# Designing a Minibinder Against a MARCO-like Macrophage Receptor

The target is a macrophage receptor MARCO-like protein from Hyloidea, and the sequence used may be one domain of it.

Target sequence: MKGEPGLRGLPGAKGDTGPSGPPGAPGTPGRNVQDNVRIIGGAKGRVEVKYNGEWGTICDDSWETNDGKVICRMLGYSRVVSVFTASAGTGKIWLDDVQCTGDEQSILLCPKSAWGTHNCNHNEDAGVECA

Starting binder sequence: LDEKLKKQLKIFLEIIKNPENVKKVPAFSPKQIEKIIEAFKKFIETGKIDLQPIGDGLAFLFALSKKDPETAKIWNSEESKEARKKLDEIAKNQ

The structures and the effects on binding described here are all computed, presumably reasonable estimates from prediction rather than measurements.

## Glutamate in place of Asp56

The first candidate puts glutamate in place of Asp56, on the binder's fourth helix, and is predicted to be deleterious. In the starting design, which is the first lead, Asp56 hydrogen-bonds to the target's Trp115. Glu56 only rests against that residue, and the binder's Gln32 also loses its hydrogen bond to the target's Tyr51. The charge is unchanged, so the extra length of glutamate is the likely problem. The starting design remains the current lead.

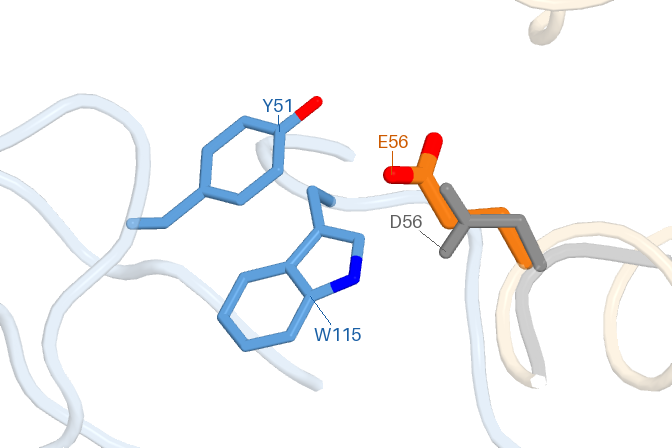
Close-up of glutamate in place of Asp56, with the old side chain in gray, the new one in orange and the target's Tyr51 and Trp115 in blue. In every panel, a dashed line is a polar contact in that particular model; the description keeps to bonds found in a majority of the models.

## Isoleucine in place of Lys66

This mutation swaps a charged residue near the end of helix 4 for a greasy one, and it is expected to hurt binding badly. Lys66 forms a salt bridge with the target's Asp97, whereas Ile66 finds no stable partner. Contacts made by the binder's Leu58, Phe62 and Trp75 also disappear. Isoleucine has no charge to offer Asp97, which probably accounts for part of the loss. The lead does not change.

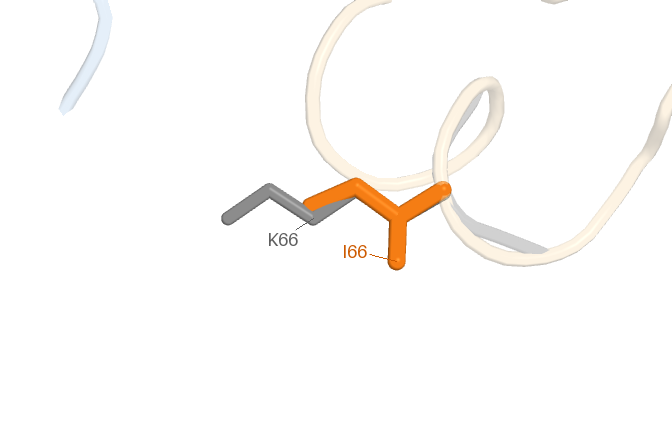
Close-up of isoleucine in place of Lys66, with the old binder laid onto the new pose and no target residue close enough to be drawn.

## Tyrosine in place of Ala59

With tyrosine in place of Ala59, the candidate is predicted to be strongly deleterious. Ala59 is a small helix 4 residue that sits against the target's Lys112. The model cannot place the tyrosine variant with confidence, so its contacts cannot be read. A bulky ring may simply not fit where a methyl group did. The starting design still leads.

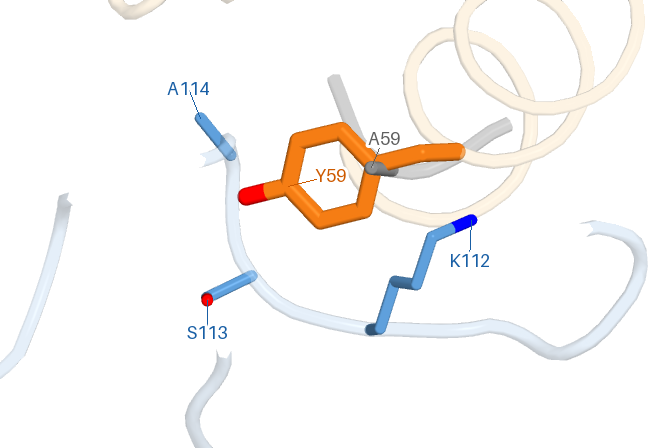
Close-up of tyrosine in place of Ala59, with the target's Lys112, Ser113 and Ala114.

## Leucine in place of Phe62

Leucine in place of Phe62, also on helix 4, is predicted to impair binding severely. Phe62 lies across the target's Gln99, Pro111 and Lys112, but Leu62 keeps only Pro111. Two contacts elsewhere go too: Gln32 with the target's Tyr51, and Leu58 with its Leu109. Leucine is smaller and has no aromatic ring, so it probably covers less of this surface. The mutation is not kept.

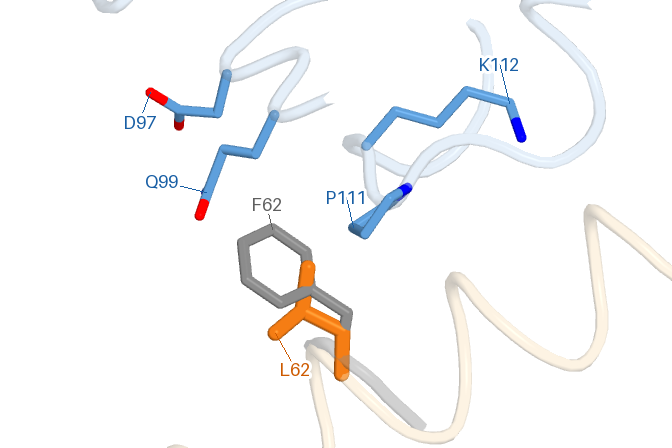
Close-up of leucine in place of Phe62, with the target's Asp97, Gln99, Pro111 and Lys112.

## Aspartate in place of Leu58

Here aspartate takes the place of Leu58 on helix 4, a change expected to hurt. Leu58 packs against the target's Leu109, and Asp58 hardly reaches it. A charged side chain is a poor match for a leucine, which likely explains the result. The lead stays as it is.

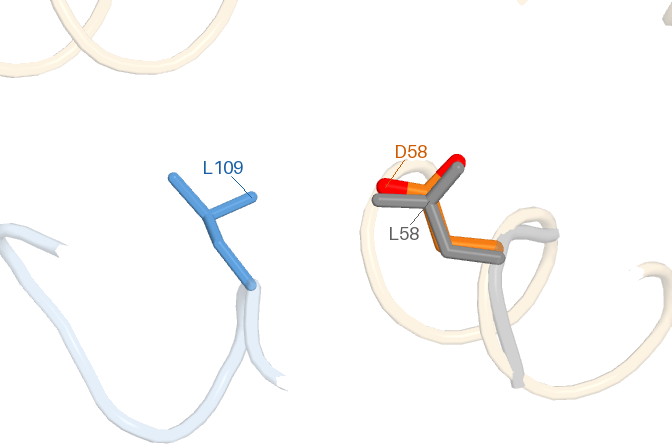
Close-up of aspartate in place of Leu58, with the target's Leu109.

## Tryptophan in place of Asp56, phenylalanine in place of Asp88, histidine in place of Lys92

This candidate carries three mutations, one on helix 4 and two on helix 6, and is predicted to be strongly deleterious. In the lead, Asp56 bonds to the target's Trp115, Asp88 touches Glu104 and hydrogen-bonds to the backbone of Gln105, and Lys92 packs on Gln105. The model settles on no reliable placement for the variant. Replacing two aspartates with large aromatics removes polar partners, a plausible cause, but the three effects cannot be separated. The starting design is retained.

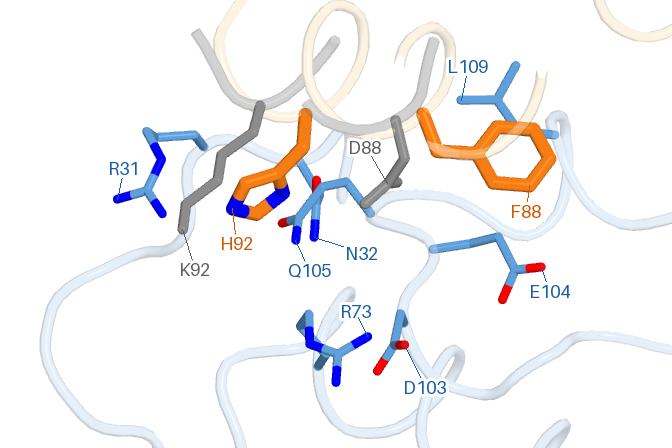
Close-up of phenylalanine in place of Asp88 and histidine in place of Lys92, laid onto the earlier design's pose, with the target's Arg31, Asn32, Arg73, Asp103, Glu104, Gln105 and Leu109.

## Leucine in place of Phe28

Leucine in place of Phe28, a loop residue, is predicted to be deleterious. Phe28 packs on the target's Ala114, while Leu28 only grazes it. The binder's Leu87 gains a contact with the target's Leu109, evidently not enough to compensate. Losing the broad aromatic ring is the probable reason. Phe28 stays.

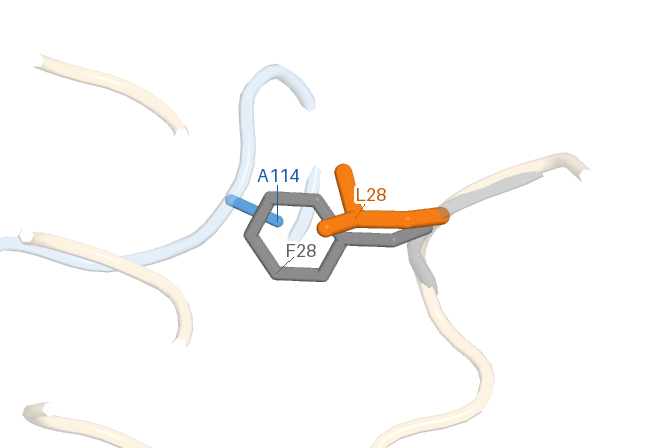
Close-up of leucine in place of Phe28, with the target's Ala114.

## Glutamate in place of Gln52

Glutamate in place of Gln52, on helix 4, is predicted to be beneficial. Both side chains pack on the target's Tyr51, so the local contact is much the same. The model even places the binder's Asp88 near the target's Glu104, two like charges that should repel. The contacts therefore do not explain the gain. This candidate becomes the current lead, and Glu52 is carried forward.

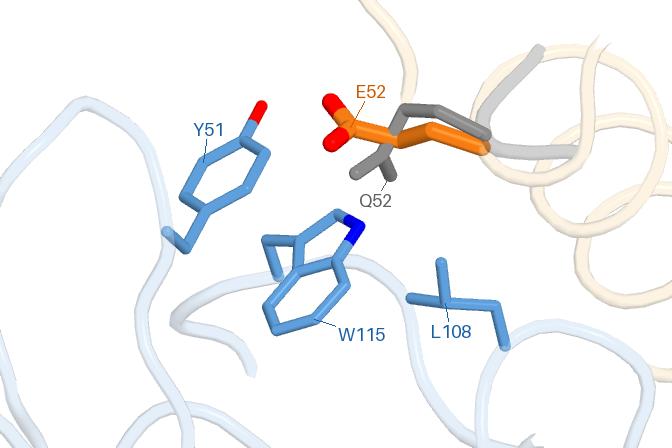
Close-up of glutamate in place of Gln52, with the target's Tyr51, Leu108 and Trp115.

## Leucine in place of Glu52, isoleucine in place of Asp56, lysine in place of Phe62

Three helix 4 mutations are made together on the new lead, and the candidate is expected to hurt binding badly. They replace the residues that meet the target's Tyr51, its Trp115, and its Gln99, Pro111 and Lys112. No trustworthy placement emerges. Isoleucine cannot hydrogen-bond to Trp115 through its side chain, which may contribute, though the blame cannot be divided. The lead with Glu52 stands.

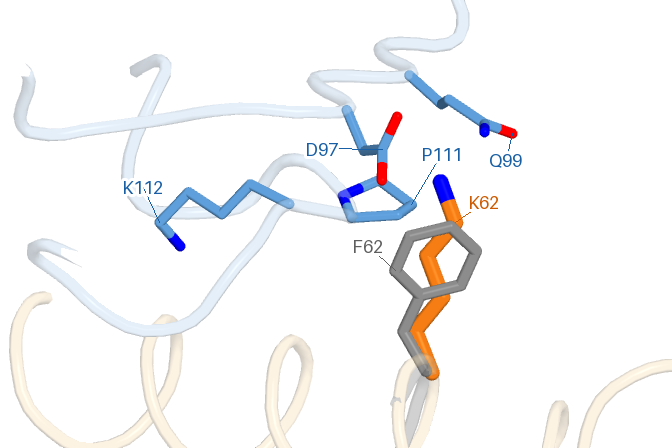
Close-up of lysine in place of Phe62, laid onto the earlier design's pose, with the target's Asp97, Gln99, Pro111 and Lys112.

## Isoleucine in place of Ala27, arginine in place of Glu52, asparagine in place of Asp88

This trio is predicted to be strongly deleterious. Ile27 now packs on the target's Ala114, but the neighboring Phe28 loses that same residue. Arg52 leaves the target's Tyr51 for Leu108, and Asn88 keeps its contact with Glu104 without the like charge. The bulkier Ile27 may be displacing Phe28, although the other two mutations could matter as much. None of the three is kept.

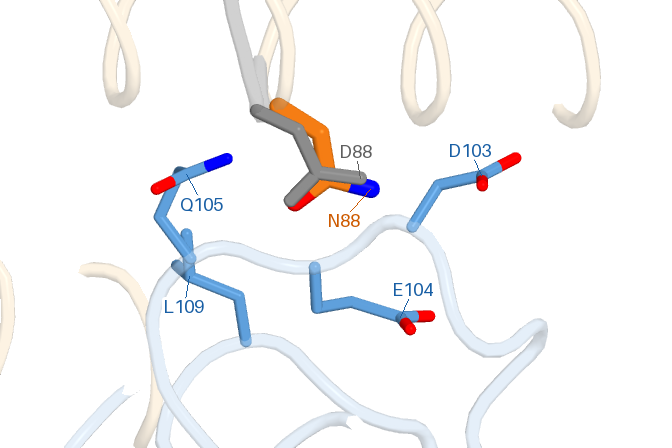
Close-up of asparagine in place of Asp88, with the target's Asp103, Glu104, Gln105 and Leu109.

## Aspartate in place of Ala59

On its own, aspartate in place of Ala59 is predicted to impair binding severely. This is surprising, because Asp59 still packs on the target's Lys112 and adds a salt bridge to it. The contacts offer no explanation; an attractive charge pair is evidently no guarantee of a better prediction. Ala59 remains in the lead.

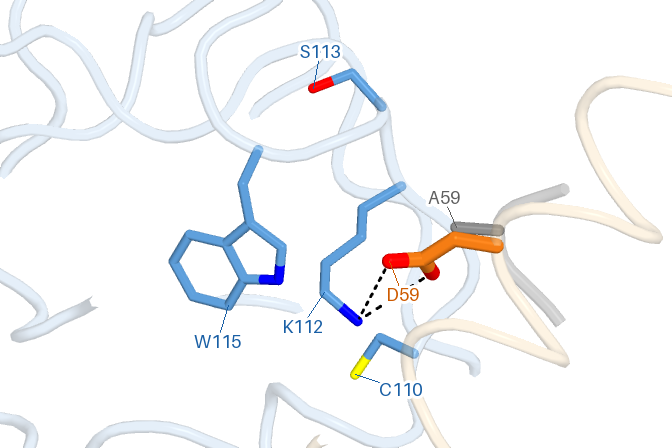
Close-up of aspartate in place of Ala59, with the target's Cys110, Lys112, Ser113 and Trp115.

## Alanine in place of Phe28, arginine in place of Glu52, glutamine in place of Gly55

This combination is predicted to be strongly deleterious, and the model finds no dependable pose. In the lead, Phe28 packs on the target's Ala114, Glu52 packs on Tyr51, and Gly55 passes close to Leu108, Leu109 and Lys112. Alanine gives up the ring of Phe28 and glutamine adds bulk where there was none; either could contribute. The lead is unchanged.

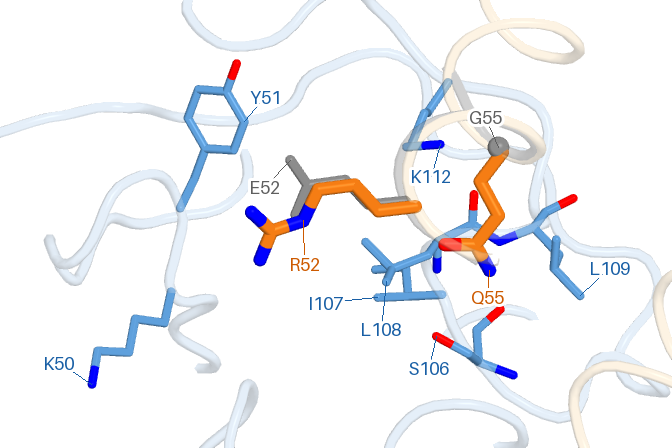
Close-up of arginine in place of Glu52 and glutamine in place of Gly55, laid onto the earlier design's pose, with the target's Lys50, Tyr51, Ser106, Ile107, Leu108, Leu109 and Lys112.

## Valine in place of Phe28, leucine in place of Glu52, isoleucine in place of Asp56

Another triple mutation, and again one expected to hurt binding badly. It replaces the loop contact with the target's Ala114 and the helix 4 contacts with Tyr51 and Trp115, and the resulting pose is unreliable. Valine is much smaller than phenylalanine, which may be one factor among the three. All are set aside.

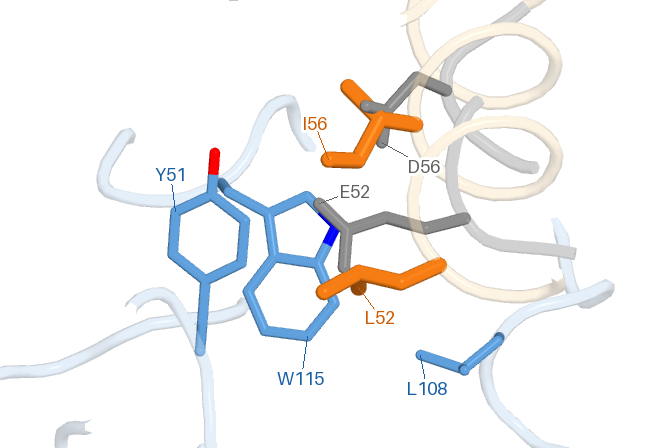
Close-up of leucine in place of Glu52 and isoleucine in place of Asp56, with the target's Tyr51, Leu108 and Trp115.

## Glutamine in place of Phe43

Glutamine in place of Phe43, on helix 3, is predicted to be neutral. Neither side chain holds a steady contact with the target, which fits the small effect. The binder's Asp88 does shift, moving from Glu104 toward Gln105 and Leu109, with no clear benefit. The lead keeps Phe43.

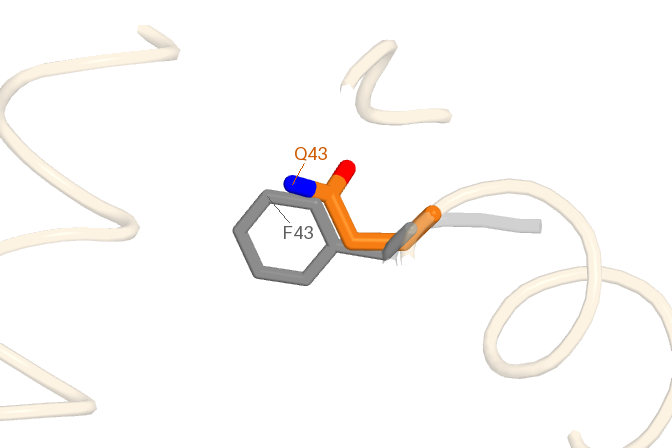
Close-up of glutamine in place of Phe43, with no target residue close enough to be drawn.

## Methionine in place of Leu51

Methionine in place of Leu51, at the start of helix 4, is also predicted to make little difference. Both side chains pack on the target's Leu109, and the binder's Leu87 joins them there in the variant. The two are similar in size and both hydrophobic, so the exchange is probably tolerated for that reason. Leu51 stays.

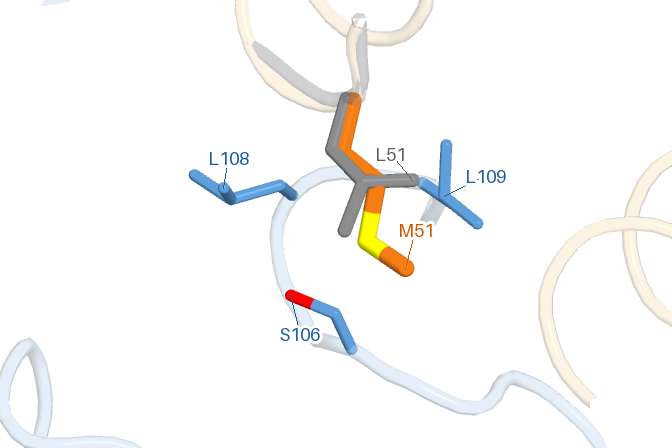
Close-up of methionine in place of Leu51, with the target's Ser106, Leu108 and Leu109.

## Tryptophan in place of Arg84

Tryptophan in place of Arg84, on helix 6, is predicted to be deleterious. Arg84 has no steady partner, whereas Trp84 packs on the target's Pro111. That new contact comes with a shift of the whole pose, and Leu58 loses the target's Leu109. The bulk of tryptophan may be forcing the shift. The lead keeps Arg84.

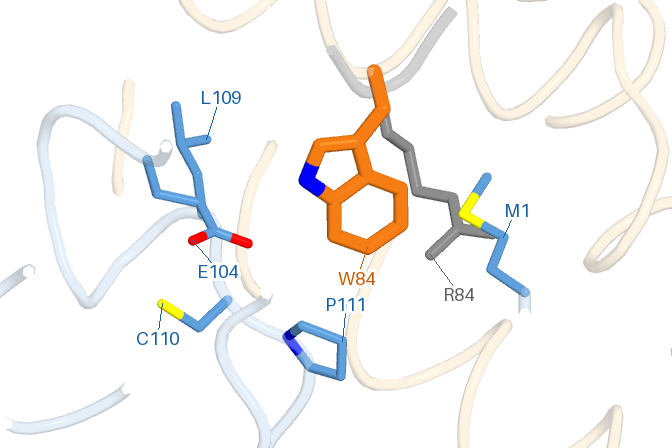
Close-up of tryptophan in place of Arg84, with the target's Met1, Glu104, Leu109, Cys110 and Pro111.

## Aspartate in place of Ala59, arginine in place of Phe62, isoleucine in place of Asp88

Together these three mutations are predicted to improve binding. Asp59 forms a salt bridge with the target's Lys112 and hydrogen-bonds to its backbone. Arg62 keeps Pro111 and also bonds to the backbone of Lys112. Ile88 packs on Glu104 and Leu109, removing the like charge near Glu104. The contacts of Leu58, Lys66 and Trp75 are lost in exchange. Better-matched charges may underlie the gain, but Asp59 fails alone, so the credit belongs to the set. All three are carried forward in the new lead.

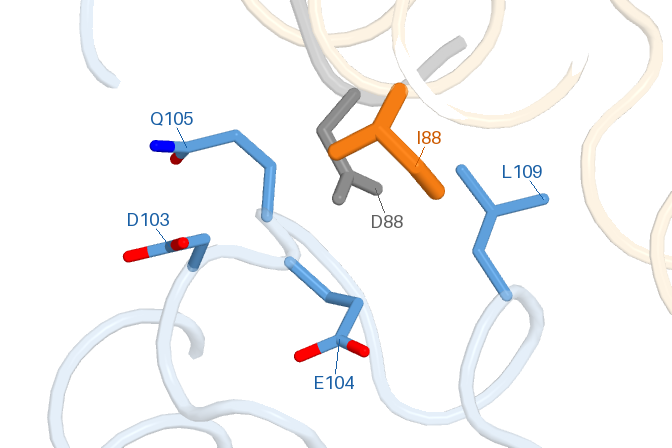
Close-up of isoleucine in place of Asp88, with the target's Asp103, Glu104, Gln105 and Leu109.

## Glycine in place of Ala27

Glycine in place of Ala27, in the loop, is predicted to be neutral. Ala27 only skims the target's Ala114 and Thr117, and Gly27 still skims Ala114. Removing one methyl group from so slight a contact probably costs little. Ala27 is retained.

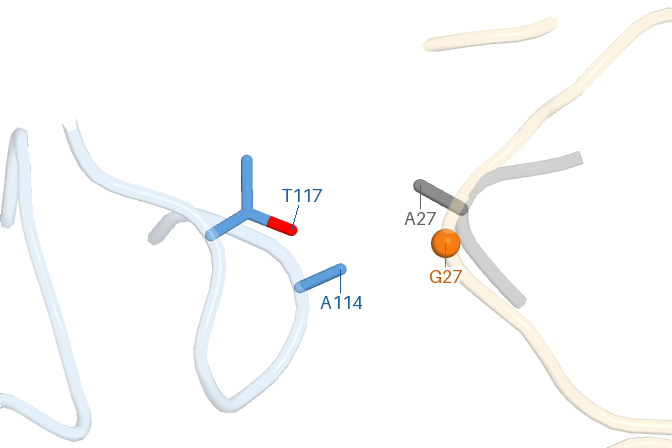
Close-up of glycine in place of Ala27, with the target's Ala114 and Thr117.

## Glutamine in place of Glu52, asparagine in place of Asp56, tryptophan in place of Arg62

This helix 4 trio is predicted to be strongly deleterious. Asn56 keeps the hydrogen bond to the target's Trp115, and Trp62 covers Gln99, Pro111 and Lys112. However, Gln52 loses Leu108, the backbone bond from position 62 is gone, and on helix 6 Ile88 loses Leu109 and Lys92 loses Asp103. Tryptophan's inability to replace arginine's charge may matter, but the mutations are not separable. The lead stands.

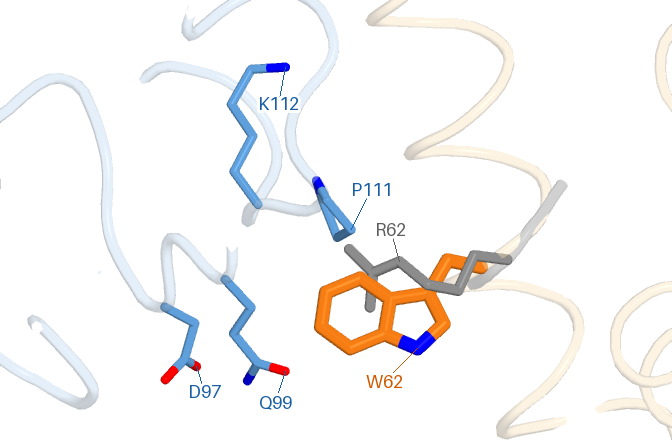
Close-up of tryptophan in place of Arg62, with the target's Asp97, Gln99, Pro111 and Lys112.

## The final design

The best candidate is therefore the lead carrying Glu52, Asp59, Arg62 and Ile88. It is predicted to bind far better than the starting design, with a confidently modelled interface.

Final binder sequence: LDEKLKKQLKIFLEIIKNPENVKKVPAFSPKQIEKIIEAFKKFIETGKIDLEPIGDGLDFLRALSKKDPETAKIWNSEESKEARKKLIEIAKNQ

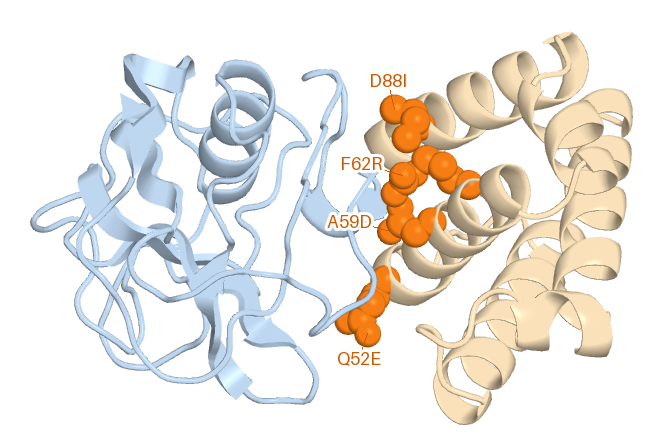
The whole final complex, with the target in pale blue, the binder in pale orange and the side chains that differ from the start as orange spheres.

## What this target wants from a binder

The predictions favor a binder whose fourth helix carries most of the interface, supported by a loop and the sixth helix. Position 56 should stay aspartate, facing the target's Trp115: glutamate is worse alone, and every set that replaces Asp56 fails. Position 52 favors glutamate over glutamine, near Tyr51 and Leu108, though the contacts do not say why.

Around the target's Lys112 and Pro111, aspartate at 59 and arginine at 62 work as part of a set with isoleucine at 88. Asp59 alone is harmful, so these positions are best changed together. Tyrosine at 59 is best avoided, as is leucine at 62 when the rest of the starting surface is kept.

The target's Leu108 and Leu109 call for hydrophobic side chains. Leucine or methionine serves at 51, and Leu87 and Ile88 also reach this patch in the final model. Aspartate at 58 is unfavorable. In the loop, position 28 favors phenylalanine against Ala114; leucine is worse alone, and alanine and valine appear only in failed sets.

Finally, a new contact is not a gain in itself. Trp84 finds one and shifts the pose, and Asp59 alone adds a salt bridge yet is predicted to weaken binding. The predictions favor changes that preserve the overall fit.